# Fitting a minibinder to the helical face of SirA

The site considered here on SirA, the sporulation inhibitor of replication protein from Sporolactobacillus, poses a problem of mixed chemistry. Its helices display aromatic and aliphatic side chains among lysines, arginines and other polar groups. A binder must cover the greasy patches without leaving their polar neighbours cut off from both water and a partner.

The target sequence is: MRSYHIYLIKDSISEHYFGKEEKLFRLFKDCRSAQDKHLKEVMYRQVCYISHHLDVRRFGMQLQTACSFMPEYTYEDPIHYLKSRRPYSEAVLELRDRELKMTAQGTSDMEVTFFEVLRKLDGHFLAIDFQRRQCAWLNPIKNADFLQSKVDLISRDSVH

The starting binder, 84 residues long, is: MKEKVKKLVEDTLEKRKDVLNIKLISVEESEDSIVFKLERIDTGEKIKVLLDVSEAAKLLNESDDDKETAVEVFIFLYDEEDEF

A model of the two together, with the target as the first chain:
């Protein structure tokens, strides 16, 4: 079973820290693993500072609209499902106030489908796999284009 | 602006000593930026945080509830540059 925690990162943070995903991962990891209640509360305030609170009801309706055409999709409030049999692939997406929690089994087809839907809704979703110690922006193409423009500007401005 | 940002960082480091074991070494202001040099007390690790003027202005204009959190985020997320 694969498990992902997905956050909507504020624009200024995602633009500034593109390429520094290891630092973002460590913040979320340290917050999750903190044993001391006070330390955990301090780190959680940092998580809240860098991420958006989600309107679960409104976002849930957007997600339903984006997914409803797929025969693999079902919805049982507050949980969204993608399931196929050939090949076996299952992804379960739960919406929470600040995170999306996804679990997946079988092939990756259904979880990749949820990732594709999410990246079309917003370019600043960060997906975290704590077991594999990995994180990635769901829309690397959008962020790569933004980084390329910034690099080009830096190169041209260095003439001055 | 340098003195206000320096005081905010010093106050944050003092108030958060239980979770941040970091001392402020210097604050340097240039035309476009403010640079904080910090050091982890237990390891001696050197940390450099660079804020451009607009970032520093945003920090000073944060709500009182968020100012300390913003300082902590800038320290935690900014890497030391190789030139240190």
């Amino acid at each position: 079973m694969r498990s992902y925690h997905i956050y909507l990162i504020k624009d200024s943070i995602s633009e500034h820290y593109f390429g520094k995903e290891e630092k973002l991962f460590r913040l979320f990891k340290d917050c999750r693993s903190a044993q001391d209640k006070h330390l955990k509360e301090v780190m959680y305030r940092q998580v809240c500072y860098i991420s958006h609170h989600l309107d679960v009801r409104r976002f849930g309706m957007q997600l339903q609209t984006a997914c409803s055409f797929m025969p693999e999709y079902t919805y049982e409030d507050p949980i969204h499902y993608l399931k196929s049999r050939r090949p076996y692939s299952e992804a379960v997406l739960e919406l929470r106030d600040r995170e999306l929690k996804m679990t997946a089994q079988g092939t990756s087809d259904m979880e990749v489908t949820f990732f594709e839907v999410l990246r079309k809704l917003d370019g600043h979703f960060l997906a975290i796999d704590f077991q594999r110690r990995q994180c990635a922006w769901l829309n690397p193409i959008k962020n790569a284009d933004f980084l390329q423009s910034k690099v080009d500007l830096i190169s041209r401005d260095s003439v001055h | 602006m340098k003195e206000k940002v320096k005081k905010l960082v010093e106050d944050t480091l003092e108030k958060r000593k239980d979770v941040l074991n970091i001392k402020l070494i210097s604050v340097e202001e240039s035309e476009d930026s403010i640079v904080f040099k910090l050091e982890r007390i237990d390891t001696g690790e050197k940390i450099k945080v660079l804020l451009d003027v607009s970032e520093a202005a945003k920090l000073l204009n944060e709500s009182d509830d968020d100012k300390e959190t913003a300082v902590e985020v800038f320290i935690f997320l900014y890497d030391e540059e190789d030139e240190f």

Nothing here has been measured: all structures and binding outcomes are computed predictions. Each variant is made from the running best, initially the starting binder, and compared with it.

## Helix 3 and its neighbouring loops

The first variant is Ala70Trp. In the binder's helix 3, Ala70 rests against the target's Tyr49. The substitution likely disfavors complex formation by a wide margin. No reliable bound arrangement emerges, which suggests that an indole ring needs more room than this spot offers.

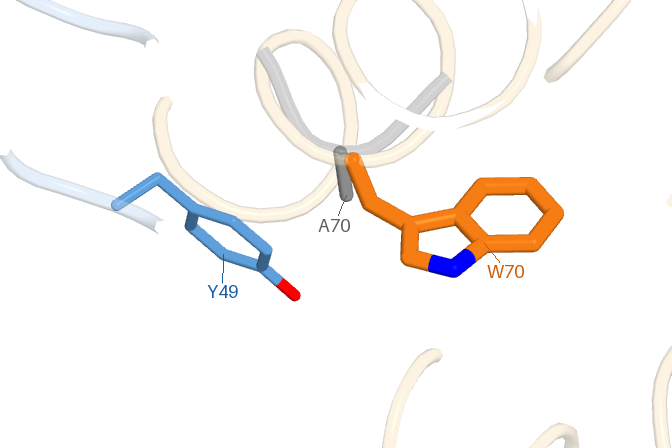
Ala70Trp beside target Tyr49, with the old side chain in gray, the new one in orange and target residues in blue. Each close-up shows one of several predicted models, with close polar atoms joined by dashes; the discussion ignores those that don't recur across predictions.

Next comes Glu62Tyr + Ala70Ser + Tyr78Phe. The binder's loop residue Glu62 hydrogen-bonds to target Tyr49 and, like Ala70, lies against it, while Tyr78, in another loop, has no consistent partner. This set is predicted to greatly underperform the running best. The complex cannot be modelled with confidence; losing the glutamate's hydrogen bond may matter, but no substitution can be singled out.

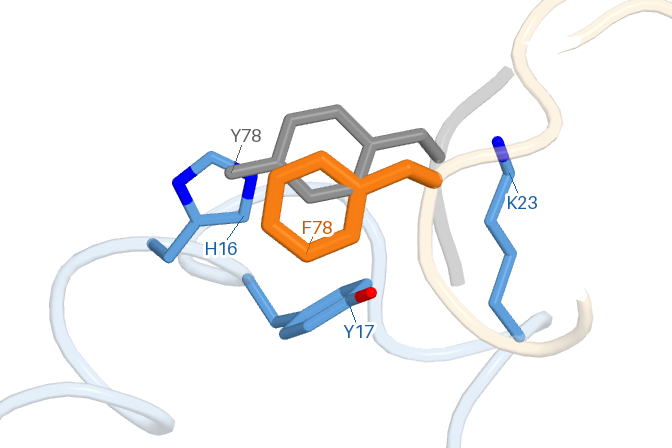
Tyr78Phe with target His16, Tyr17 and Lys23.

Ala70Thr gives the alanine facing target Tyr49 a hydroxyl and an extra methyl. The computed outcome for engagement of the target is a large loss. The binder finds no dependable placement, perhaps because threonine crowds the contact and its branched side chain sits poorly in a helix.

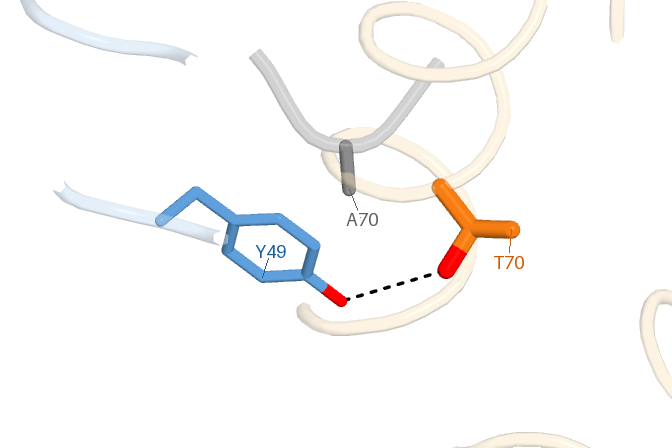
Ala70Thr next to target Tyr49.

Ala70Leu offers the same target tyrosine a larger, purely hydrophobic neighbour. For this variant, binding probably deteriorates sharply, and again no trustworthy complex results. Since leucine suits helices well, bulk is the likelier obstacle.

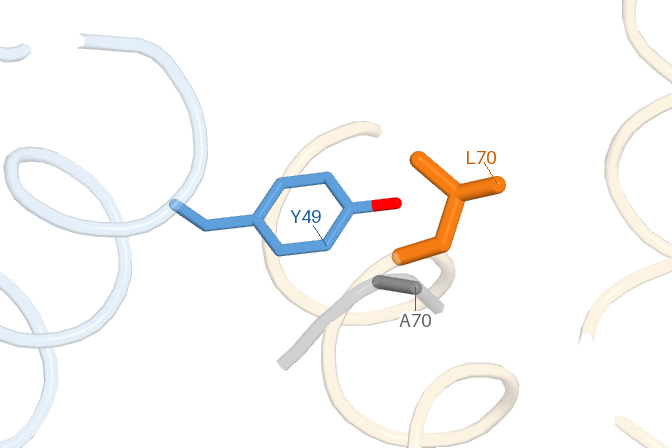
Ala70Leu next to target Tyr49.

Asp65Glu + Glu72Ser + Phe76Gln lies wholly within helix 3. Asp65 has no lasting target contact, Glu72 grazes target Val42 and Gln46, and Phe76 leans on target Arg26 and Leu27. So edited, the binder is expected to bind less strongly. Its position on SirA is uncertain, so contacts cannot explain the loss.

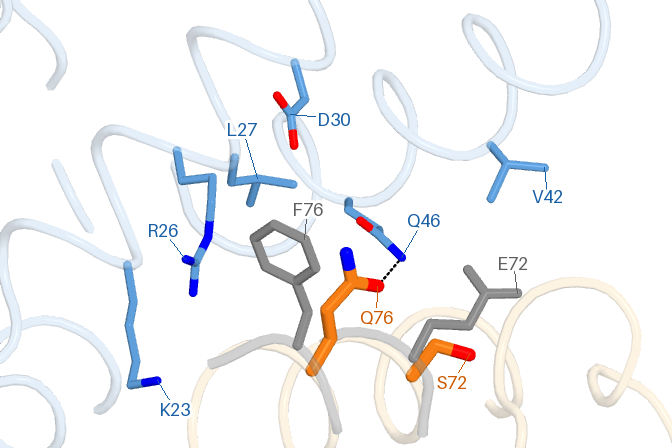
Phe76Gln + Glu72Ser with target Lys23, Arg26, Leu27, Asp30, Val42 and Gln46.

Asp79Glu lengthens a binder loop residue that just brushes target Lys23. It likely leaves complex formation about the same, and is not kept. Glutamate makes the same glancing contact with the same charge, which may be why little changes.

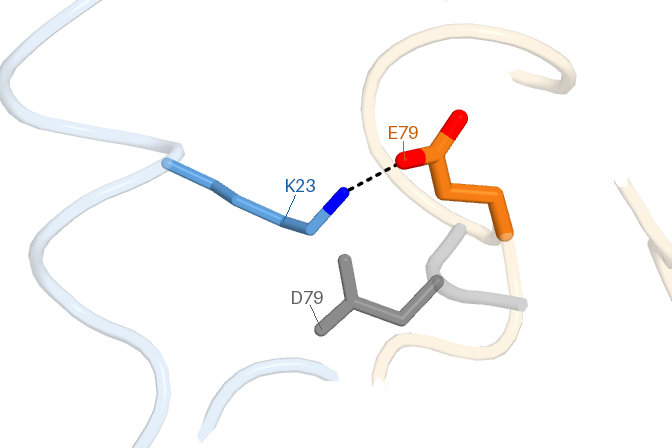
Asp79Glu near target Lys23, with the old binder overlaid on the new pose.

Glu62Asp + Glu72Ser + Phe76Ile alters, respectively, the hydrogen-bond partner of target Tyr49, the light contact with target Val42 and Gln46, and the ring against target Arg26 and Leu27. In the prediction, this set underperforms the running best. No convincing complex appears. Aspartate might be too short to reach the tyrosine, although the other substitutions could equally be responsible.

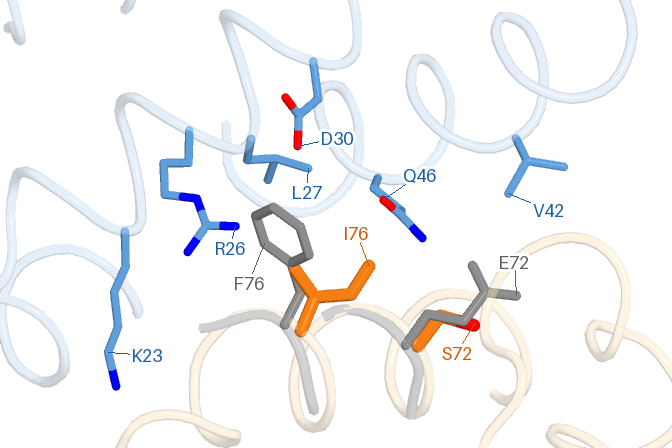
Phe76Ile + Glu72Ser with target Lys23, Arg26, Leu27, Asp30, Val42 and Gln46.

## Along the target from His38 to Tyr49

In Val19Tyr + Glu72Gln + Phe76Asn, a binder loop valine that meets target His38 changes along with the glutamate near target Val42 and Gln46 and the phenylalanine on target Arg26 and Leu27. The predicted outcome for engagement is an improvement, and all three substitutions enter the running best.

The new Tyr19 lies against target Leu39, Val42 and Met43, and binder Tyr19, Gln72 and Asn76 each hydrogen-bond to target Gln46, with Gln72 also packing against it. A glutamine amide both donates and accepts hydrogen bonds, so neutral polar partners plausibly suit it, while the tyrosine ring covers hydrophobic surface nearby. The credit belongs to the set as a whole.

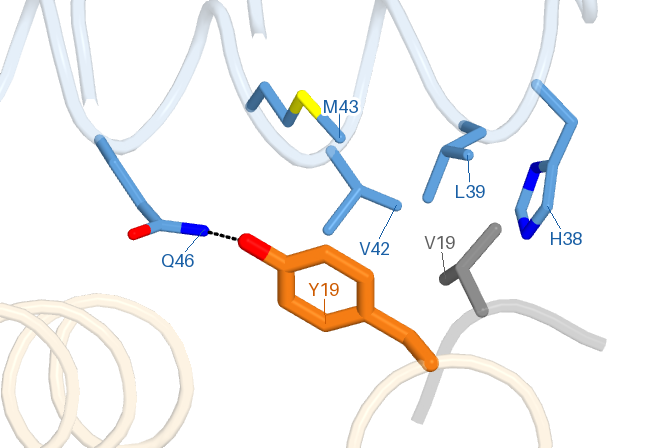
Val19Tyr with target His38, Leu39, Val42, Met43 and Gln46.

Ala70Gly removes the methyl group that touches target Tyr49. For this variant, binding probably improves greatly, and it becomes the running best.

Gly70 hardly meets the tyrosine, but binder Phe74 now packs against target Tyr17, and Asn76 gains a backbone hydrogen bond with target Arg26. Binder Tyr19 and Gln72 give up their hydrogen bonds to target Gln46, and Gln72 its packing too. Glycine usually destabilizes a helix, so the likely compensation is that helix 3 has room to settle differently against SirA. That reading fits the poor showing of every variant with a larger residue here.

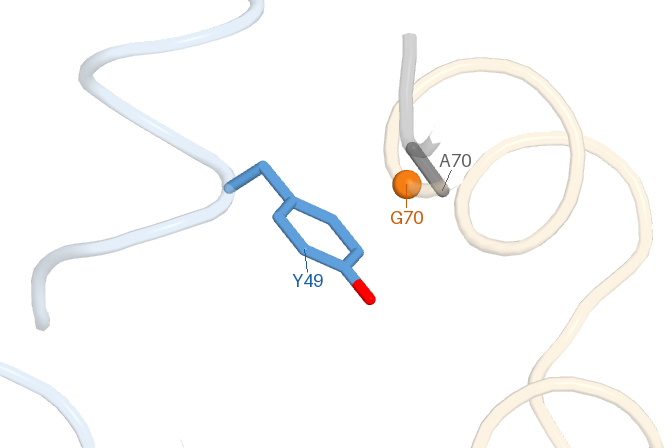
Ala70Gly opposite target Tyr49.

## The edge at target Ser12 and His16

Glu55Leu replaces a residue of binder helix 2 that both hydrogen-bonds to target His16 and rests against it. With this substitution, the binder is expected to bind more strongly, and Leu55 is carried forward. Leucine keeps the packing without the hydrogen bond, perhaps because it covers the histidine ring without the cost of stripping water from a carboxylate. Elsewhere, binder Arg16 no longer sits close to target Arg45, which may ease repulsion.

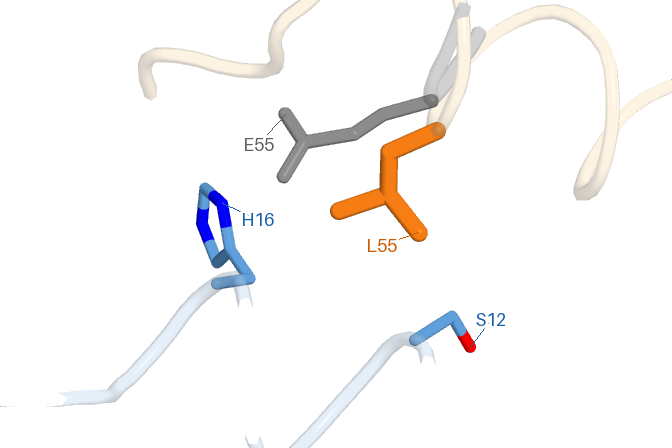
Glu55Leu with target Ser12 and His16.

Lys58Ile, a turn further along helix 2, replaces a lysine lying against target Ser12. It likely disfavors complex formation heavily, so lysine stays. Isoleucine only skims target Ser12 and Tyr49. Binder Tyr19 gains packing with target Leu39, and binder Asp52 and Gln72 gain hydrogen bonds to target His16 and Gln46. However, binder Tyr78 loses its backbone hydrogen bond with target Lys23, and Asp79 its salt bridge with target Lys20. The shorter, branched side chain may shift the binder at the expense of these distant loop contacts.

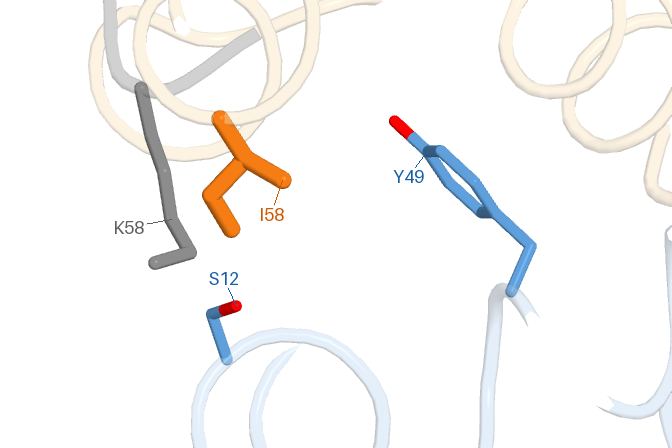
Lys58Ile with target Ser12 and Tyr49.

Leu51Phe enlarges a residue in binder strand 3 that scarcely reaches target His16. Its computed standing is far below the running best. Phe51 makes no persistent target contact. Binder Gln72 gains a hydrogen bond to target Gln46, and binder Phe74 and Leu77 gain packing with target Tyr49 and Leu24, yet the salt bridge from Asp79 to target Lys20 again disappears. The ring may disturb the binder's own packing, an indirect effect that these contacts cannot establish.

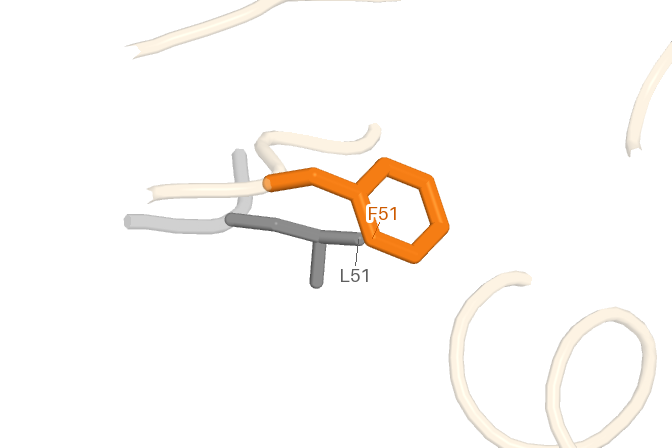
Leu51Phe, with the old binder overlaid on the new pose and no target residue near enough to draw.

## The ends of helix 3 and the rim of the interface

Tyr78Ser trims the binder loop residue that has a backbone hydrogen bond with target Lys23. The modelled outcome for engagement is a large loss, with no well-defined complex. Serine has the same backbone, so the tyrosine side chain may help hold the loop in shape.

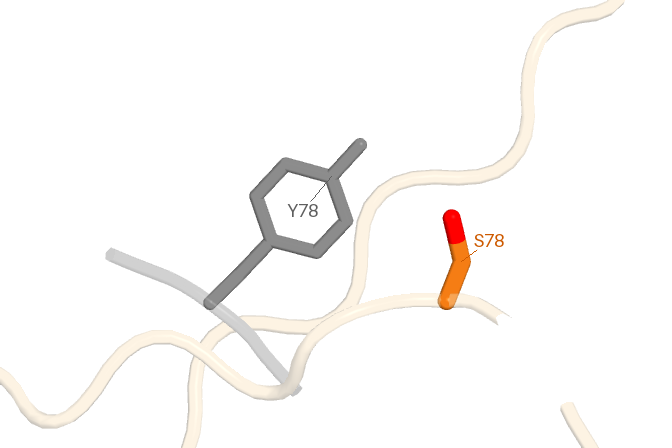
Tyr78Ser overlaid on the earlier design's pose, with no target residue near enough to draw.

Arg16Tyr + Leu50Glu + Asp66Gln spans the binder's helix 1, strand 3 and helix 3. Arg16 now has no regular target partner, while Leu50 and Asp66 lightly touch target His16 and Tyr49, respectively. For this variant, binding probably deteriorates.

Tyr16 brushes target Arg45, Glu50 has no stable contact, and Gln66 lies against target Tyr49. Binder Tyr19, Gln72 and Asp79 gain contacts with target Leu39, Gln46 and Lys23. Meanwhile, binder Lys58 leaves target Ser12, and Phe74 leaves target Ile13 and Tyr17. That lost packing may outweigh the gains.

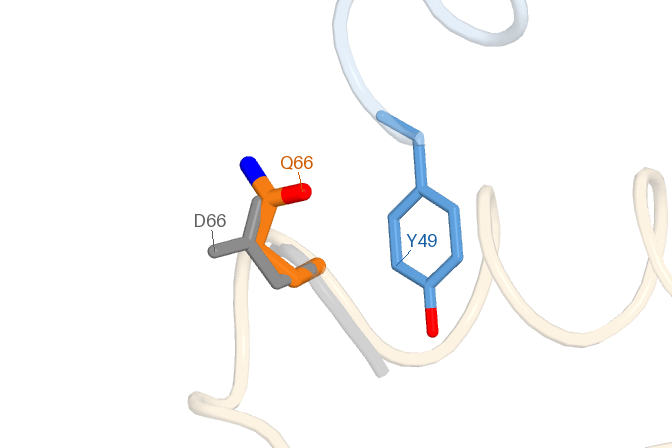
Asp66Gln, from the combined variant, beside target Tyr49.

Asp66Gln alone changes only the aspartate at the fringe of target Tyr49. The binder is expected to bind about as strongly, and the running best keeps aspartate. Gln66 again packs against the tyrosine, showing that an added contact need not bring a predicted gain. The preceding loss therefore probably involves Arg16Tyr, Leu50Glu or both.

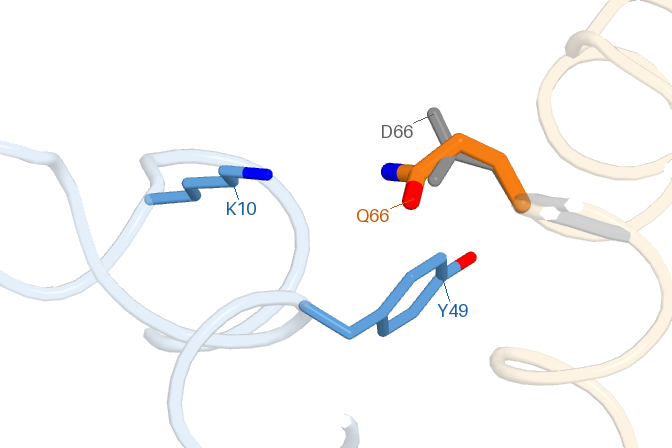
Asp66Gln with target Lys10 and Tyr49.

Asp66Phe + Asn76Glu + Tyr78Glu changes that same aspartate, the asparagine hydrogen-bonded to target Gln46 and Arg26, and the tyrosine with a backbone link to target Lys23. The set likely disfavors complex formation severely. No credible bound structure is obtained. The new carboxylates may upset the polar contacts and the loop, but their effects cannot be separated from that of Phe66.

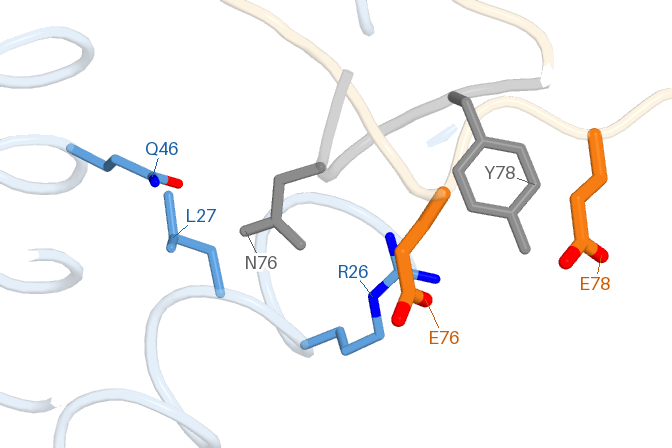
Asn76Glu + Tyr78Glu overlaid on the earlier design's pose, with target Arg26, Leu27 and Gln46.

## The whole interface

The overall best design carries Val19Tyr + Glu55Leu + Ala70Gly + Glu72Gln + Phe76Asn. It is predicted to bind far better than the starting binder, and its interface is modelled with confidence.

Its sequence is: MKEKVKKLVEDTLEKRKDYLNIKLISVEESEDSIVFKLERIDTGEKIKVLLDVSLAAKLLNESDDDKETGVQVFINLYDEEDEF

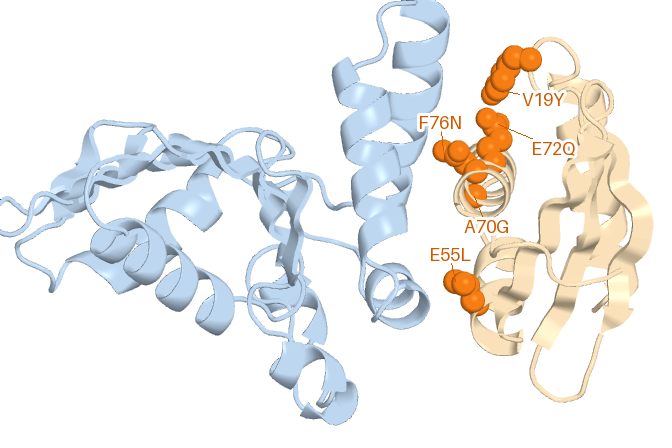
The final complex, with the target in pale blue, the binder in pale orange and side chains that differ from the start as orange spheres.

The predictions favor a binder whose helix 3 carries the interface, with glycine at position 70 leaving room for target Tyr49. Around it, Thr69 meets target Arg45, Gln46 and Tyr49, and hydrophobic side chains supply further packing: Val73 against target Gln46, Tyr49 and Ile50, Phe74 against target Ile13 and Tyr17, and Leu77 against target Tyr17 and Lys23. These packing residues are never varied, so their importance is inferred from the modelled structure.

Beside this core, the predictions favor the binder combination of Tyr19, Gln72 and Asn76, which places an aromatic ring on target Val42 and a neutral amide at target Gln46. They also favor a nonpolar Leu55 on target His16 and a long Lys58 on target Ser12. Polar links from the binder's loops complete the interface: Glu62 to target Tyr49, Tyr78 through a backbone hydrogen bond to target Lys23, and an acidic residue at 79 near target Lys20.

The predictions argue against enlarging binder position 70, placing isoleucine at 58 or phenylalanine at 51, and stripping the ring from Tyr78. New contacts are best judged across the whole interface, since variants that gain them while losing the Asp79 salt bridge or the Phe74 packing are predicted to bind less well.